The binder covers a surface of its target made of an exposed strand edge and a neighbouring loop, where acidic side chains lie beside a hydrophobic patch. The target is a 4'-phosphopantetheinyl transferase domain-containing protein from Eubacteriales, and the binder is a 68-residue minibinder.

Target sequence: MLVFIKKNYNKEYRREFVEECFGRYLKFCGENASELPGEAKGKNDKPYFPSRPDVRFSLSHSDNYAILAMGETEIGCDIEKIRDINYKPIANRWFFGGEIEAADSVENYFSVWTKKEAYLKLTADGLSGIRKFDVTGPLEFEGKPVVLTSVDFIPGFKGAIAAEAQEIVFEDVD

Starting binder sequence: GNRFVLIGDINNLSPEGRAAYDKLVEARKKVMAASDDDPKLPAYEAEVHRQARIFENLTGVKITYERR

Here is the predicted structure of the unmutated complex.
């Protein structure tokens, strides 16, 4: 899996970002360059490439950063700017099981939140399922274990990736 | 651009492994915050390499960095 990190992301240039990531992904896979495939919306508006079902991706952006995870299997990702918020009432409403105790600071709240969002993006189940699982315990999707990988090295942000166990290559994009 | 290859579990680090991971994270943040023309950027990248090697040696979690 490649995870692309864009500093100074502008959503008006989403297509250009996805195109750059796709070109780098093909090069990483040892494939010849090709045009960006047409995008379609799947379950709960999850984007995919109908002509390239072997190329899965998930895009998230917050403030001036975006992350795009791309690989052969289903992926979810999320990034959130850390904000000084009254997180305890929000955690009590939206979190489940061990997540409430894990959310013992603003930073840990965003760590739990991004993991939950990444998992929901992986499954394409939408927010209605947010309290039906616990990111502090084992997770599965389609009979396979899910690994939640924290993205901790973006200043002022928390992020997470949800996927089956695999090598993760993080790559910066101008 | 910079590459960071992660092979292994970062969710179950020992206290020592967690401390080494946190130092690597802080070094990586300096690279991410720097502009492309920052004269300190080569030094920040060298520190990422140093901390990645310390973390890998301590934990067995493989990390590879390419310089910008």
């Amino acid at each position: 899996m490649l995870v692309f990190i864009k500093k100074n992301y502008n959503k008006e240039y989403r297509r250009e970002f996805v195109e750059e990531c796709f070109g780098r992904y093909l090069k990483f896979c040892g494939e010849n360059a090709s045009e960006l495939p047409g995008e379609a919306k799947g379950k709960n508006d999850k984007p995919y490439f109908p002509s390239r079902p072997d190329v899965r991706f998930s895009l998230s952006h917050s403030d001036n950063y975006a992350i795009l995870a791309m690989g052969e299997t289903e992926i979810g990702c999320d990034i959130e700017k850390i904000r000084d918020i009254n997180y305890k009432p929000i955690a009590n409403r939206w979190f489940f099981g061990g997540e409430i105790e894990a959310a013992d600071s603003v930073e840990n709240y965003f760590s739990v939140w991004t993991k939950k969002e990444a998992y929901l993006k992986l499954t394409a189940d939408g927010l209605s399922g947010i309290r039906k699982f616990d990111v502090t315990g084992p997770l599965e999707f389609e009979g396979k274990p899910v690994v939640l990988t924290s993205v901790d090295f973006i200043p002022g942000f928390k992020g997470a990736i949800a996927a089956e166990a695999q090598e993760i290559v993080f790559e910066d994009v101008d | 651009g910079n590459r960071f290859v992660l092979i292994g579990d970062i969710n179950n680090l020992s206290p020592e492994g967690r401390a080494a991971y946190d130092k690597l994270v802080e070094a990586r943040k300096k690279v991410m915050a720097a502009s492309d023309d920052d004269p300190k950027l080569p030094a920040y990248e060298a520190e990422v390499h140093r901390q990645a090697r310390i973390f890998e040696n301590l934990t067995g979690v493989k990390i590879t960095y390419e310089r910008r």

At the start, the binder's first strand pairs with the backbone of target Ile168, Phe170 and Asp172, while its first helix lies across target Asp152, Phe153 and Pro155. Every structure and outcome here is computed, and none is measured. All swaps are made in the binder.

What does swapping asparagine 2 to arginine do to affinity for the target?

Prediction: It raises affinity, and the swap is kept. This first-strand position retains its backbone hydrogen bond to target Asp172, and arginine adds packing and a salt bridge there. Binder Arg28 loses its own salt bridge to that aspartate, but the exchange appears favorable.

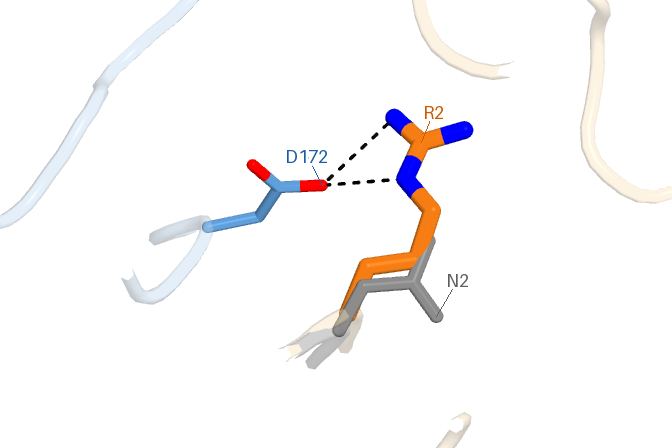
Asparagine 2 to arginine beside target Asp172, with the old side chain gray, the new one orange and the target blue. Here and below, any dashes link polar atoms that lie close in one sampled model; some don't hold up in repeat predictions, and the text doesn't count them.

Is valine 5 to threonine expected to increase affinity?

Prediction: Yes, a large increase is expected, making this the best design so far. Valine touches target Glu167 and Val169 from the first strand, whereas threonine touches only the glutamate. Binder Met32 also loses contact with target Pro155. A similarly shaped but more polar side chain may suit the acidic neighbour, though the contacts do not explain so large a gain.

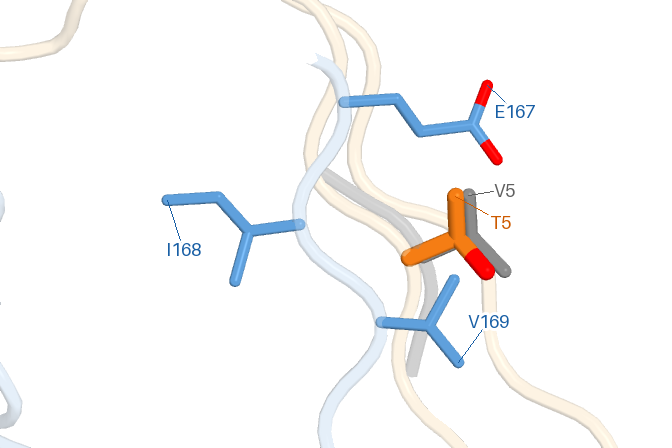
Valine 5 to threonine, with target Glu167, Ile168 and Val169.

If only designs that improve binding are worth making, does phenylalanine 4 to tyrosine qualify?

Prediction: It doesn't; binding is flat, so Phe4 stays. Both residues rest against target Phe170 and pair with its backbone, and the added hydroxyl finds no target partner. Binder Met32 gains contact with target Ile154 and Pro155, without evident benefit.

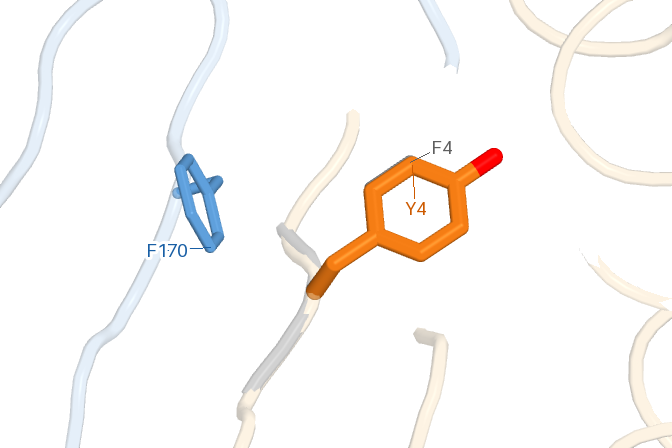
Phenylalanine 4 to tyrosine, with target Phe170.

Does lysine 29 to phenylalanine damage the interface?

Prediction: Yes, binding likely suffers greatly, and Lys29 stays. Lysine reaches from the helix to target Phe153 and Pro155, and the ring adds target Ile154. However, binder Arg2 loses its backbone bond to target Asp172, and binder Met32 leaves target Phe153. The rigid ring may fit only by shifting the binder.

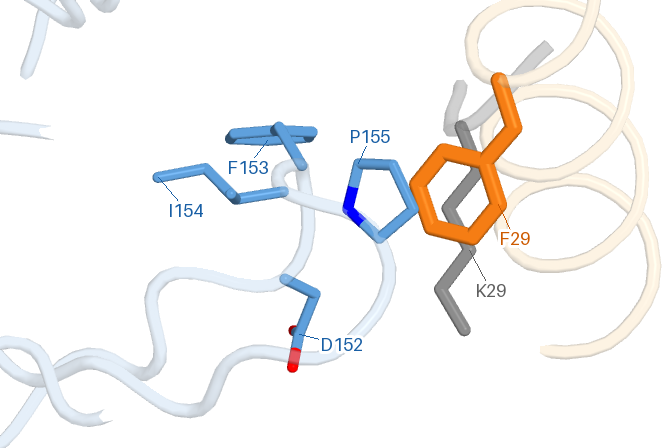
Lysine 29 to phenylalanine, with target Asp152, Phe153, Ile154 and Pro155.

Judge the glycine 1 to arginine design: does binding drop?

Prediction: Yes, it drops, and the swap is discarded. Glycine, at the tip of the first strand, only grazes target Asp172. Arginine lies against target Glu171 and forms a salt bridge with it, but also approaches target Arg24. Repulsion between the positive charges may outweigh the new pairing.

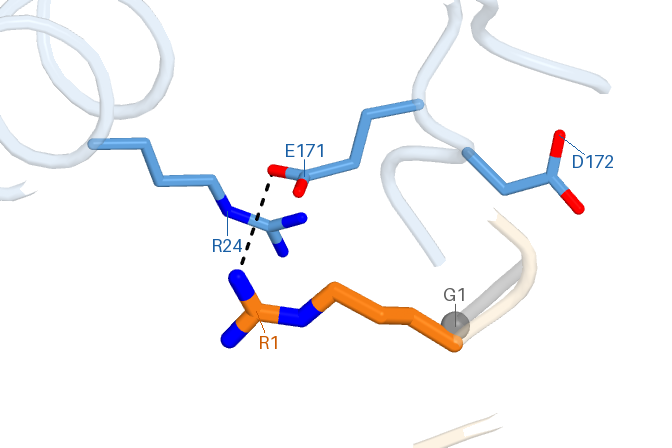
Glycine 1 to arginine, with target Arg24, Glu171 and Asp172.

Does methionine 32 to leucine weaken the interaction?

Prediction: Yes, it weakens the interaction, so Met32 remains. From the helix, methionine spans target Ile5 and Phe153. Leucine keeps the phenylalanine and picks up target Ile154, but loses target Ile5. Although binder Tyr21 gains packing against target Asp152, the patch seems to prefer methionine's longer, flexible reach.

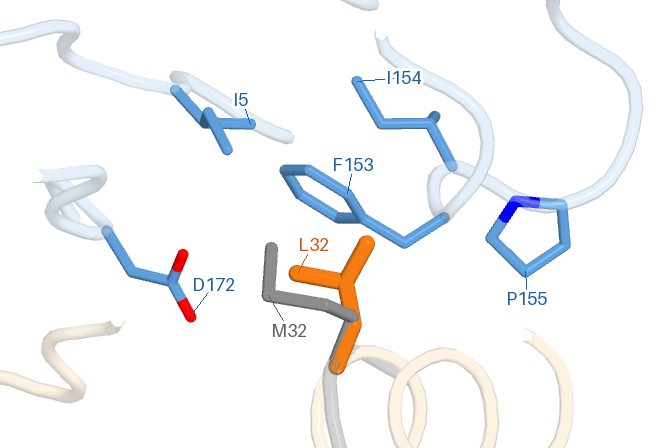
Methionine 32 to leucine, with target Ile5, Phe153, Ile154 and Pro155.

What does phenylalanine 4 to leucine do to affinity?

Prediction: It leaves affinity about the same, and Phe4 is retained. Leucine preserves both the packing and the backbone bond with target Phe170, suggesting that a ring is not essential here. Binder Arg28 regains its salt bridge to target Asp172, and binder Met32 gains contacts with target Lys7 and Pro155, for no net advantage.

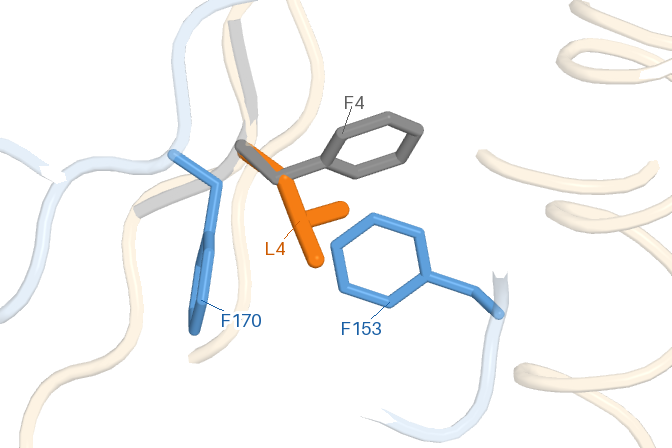
Phenylalanine 4 to leucine, with target Phe153 and Phe170.

Is arginine 28 to methionine expected to increase affinity?

Prediction: Yes, a large increase is expected, and Met28 joins Arg2 and Thr5 in the best design so far. Arginine at this helix position lies against target Phe153, no longer holding its original salt bridge. Methionine keeps that packing, while binder Phe4 now reaches the same ring and binder Tyr21 settles against target Asp152. Removing a charge beside the hydrophobic patch plausibly allows a closer fit.

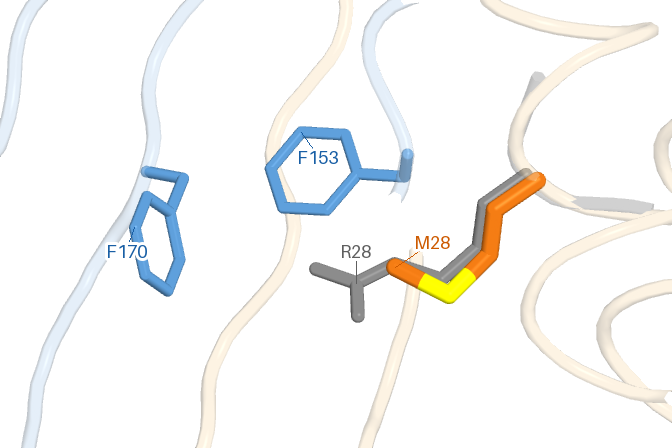
Arginine 28 to methionine, with target Phe153 and Phe170.

With a budget only for designs that improve binding, does valine 25 to isoleucine qualify?

Prediction: It doesn't; binding is level, and Val25 stays. Valine meets target Asp152 from the helix, and the larger isoleucine also reaches target Phe153. That ring already has several binder side chains around it, so another may add little.

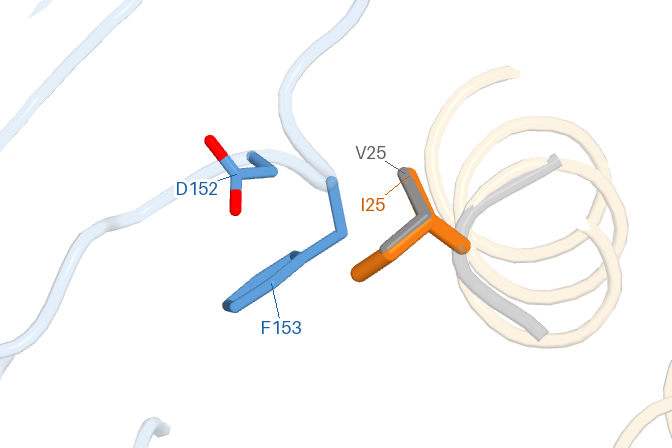
Valine 25 to isoleucine, with target Asp152 and Phe153.

Would lysine 29 to arginine damage the interface?

Prediction: No, binding likely holds, though the swap is not carried forward. Like lysine, arginine lays a flexible chain over target Phe153 and Pro155. It adds a salt bridge to target Glu107 and a hydrogen bond to the backbone of target Asp152, but its closeness to positively charged target Lys158 may cancel those gains.

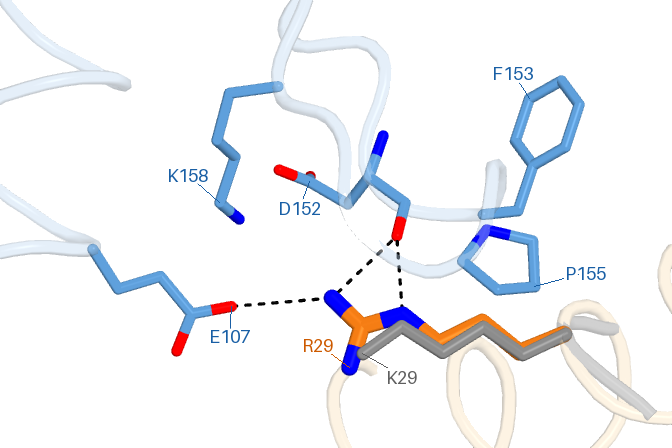
Lysine 29 to arginine, with target Glu107, Asp152, Phe153, Pro155 and Lys158.

Judge the glycine 1 to asparagine design: does binding drop?

Prediction: No, it holds steady, and Gly1 remains. Where glycine makes almost no contact, asparagine forms hydrogen bonds to target Arg24 and Asp172 and leans on target Glu171. Being neutral, it avoids the repulsion arginine may meet here, but bonds at a chain end may do little more than replace bonds to water.

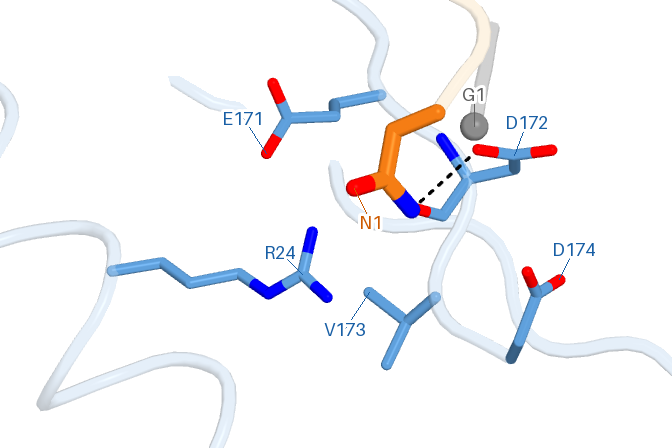
Glycine 1 to asparagine, with target Arg24, Glu171, Asp172, Val173 and Asp174.

Does isoleucine 7 to leucine weaken the interaction?

Prediction: No, the interaction is essentially unaffected, and Ile7 stays. Isoleucine sits against target Glu167 from the first strand, while leucine only brushes it. That contact therefore seems to contribute little.

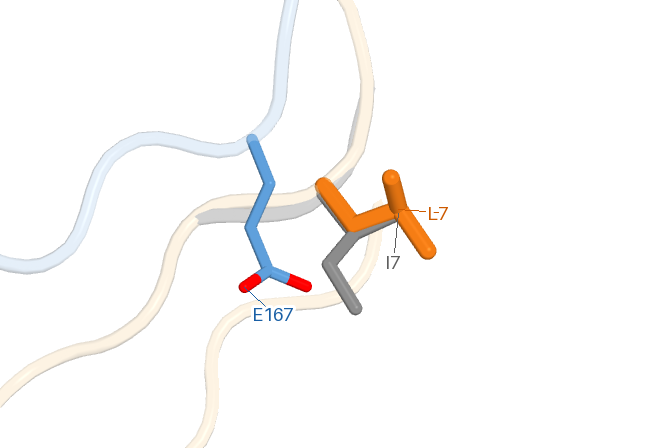
Isoleucine 7 to leucine, with target Glu167.

What does arginine 3 to glutamine do to affinity?

Prediction: It leaves affinity much as it is, so Arg3 is retained. Glutamine maintains this strand position's packing against target Val169 and replaces the salt bridge to target Glu171 with a hydrogen bond. Binder Arg68 loses its salt bridge to that glutamate too, suggesting that a neutral polar partner is enough.

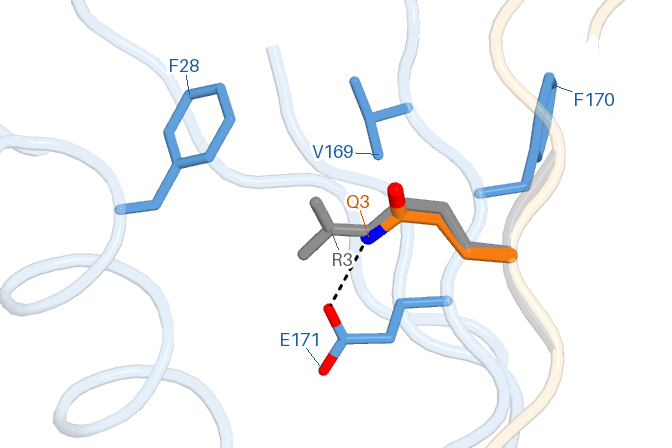
Arginine 3 to glutamine, with target Phe28, Val169, Phe170 and Glu171.

Is phenylalanine 4 to arginine expected to increase affinity?

Prediction: No; a decrease is expected, and Phe4 stays. Arginine gives up the packing against target Phe153 and Phe170, along with the backbone bond to the latter. It instead touches target Val169 and forms a salt bridge with target Glu171. Binder Arg3 leaves those two residues and takes over binder Arg2's backbone bond to target Asp172. The strand pairing appears to slip, perhaps to keep the charge out of the hydrophobic patch.

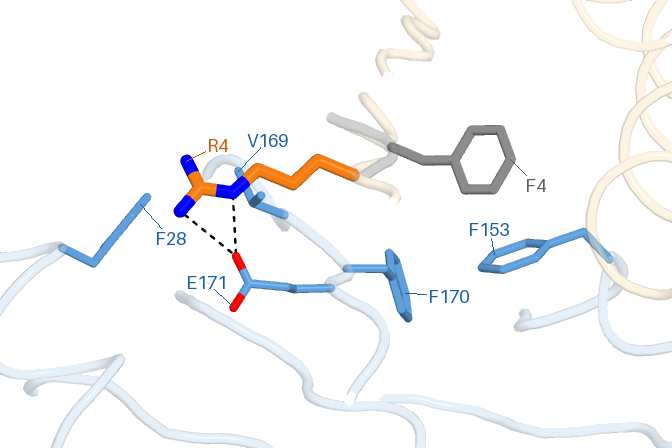
Phenylalanine 4 to arginine, with target Phe28, Phe153, Val169, Phe170 and Glu171.

If a design must improve binding to earn its place, does aspartate 9 to serine qualify?

Prediction: It doesn't; binding is flat, and Asp9 remains. Either side chain at this loop position only skims target Val147, so the change in charge and size probably has little to act on.

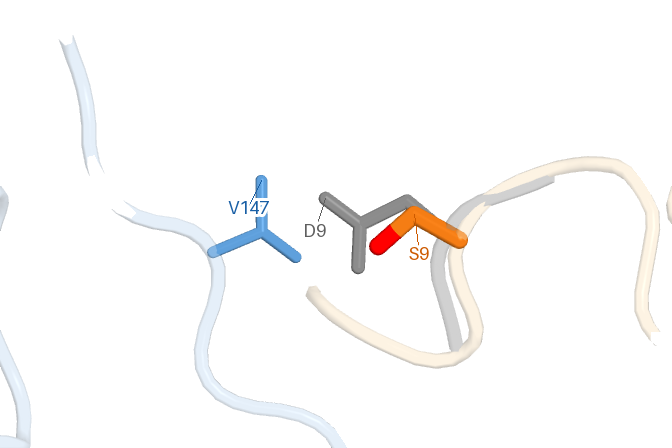
Aspartate 9 to serine, with target Val147.

The best design overall combines asparagine 2 to arginine, valine 5 to threonine and arginine 28 to methionine. It is predicted to bind far better than the starting binder, and its interface is modelled with confidence.

Final binder sequence: GRRFTLIGDINNLSPEGRAAYDKLVEAMKKVMAASDDDPKLPAYEAEVHRQARIFENLTGVKITYERR

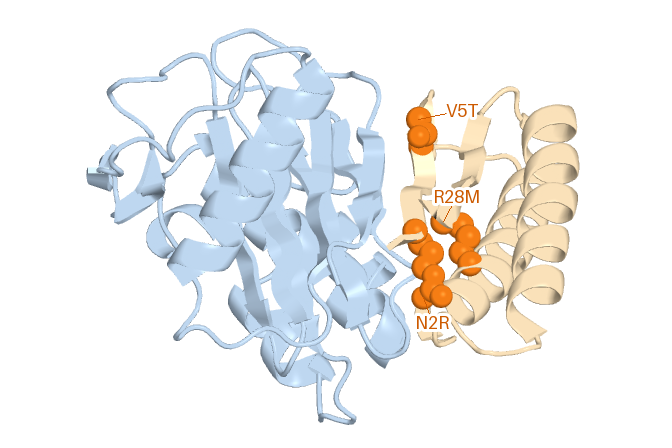
The whole final complex, with the target pale blue, the binder pale orange and the side chains that differ from the start as orange spheres.

For this target, the predictions favor a binder strand whose positions 2, 4 and 6 pair with the backbone of target Asp172, Phe170 and Ile168. Along it, they favor arginine at 2 beside target Asp172, although that salt bridge is absent from the final model, and threonine at 5 beside target Glu167. Position 3 accepts arginine or glutamine facing target Glu171. Position 4 calls for a hydrophobic side chain, with tyrosine and leucine matching phenylalanine in designs that still carry Arg28.

On the binder's helix, the predictions favor long, flexible side chains around target Phe153: methionine at 28, lysine or arginine at 29, and methionine at 32, which also reaches target Ile5. They disfavor arginine at 1 or 4, phenylalanine at 29 and leucine at 32. Extra contacts alone do not ensure a predicted gain, particularly when they come with a nearby like charge or disturbed strand pairing.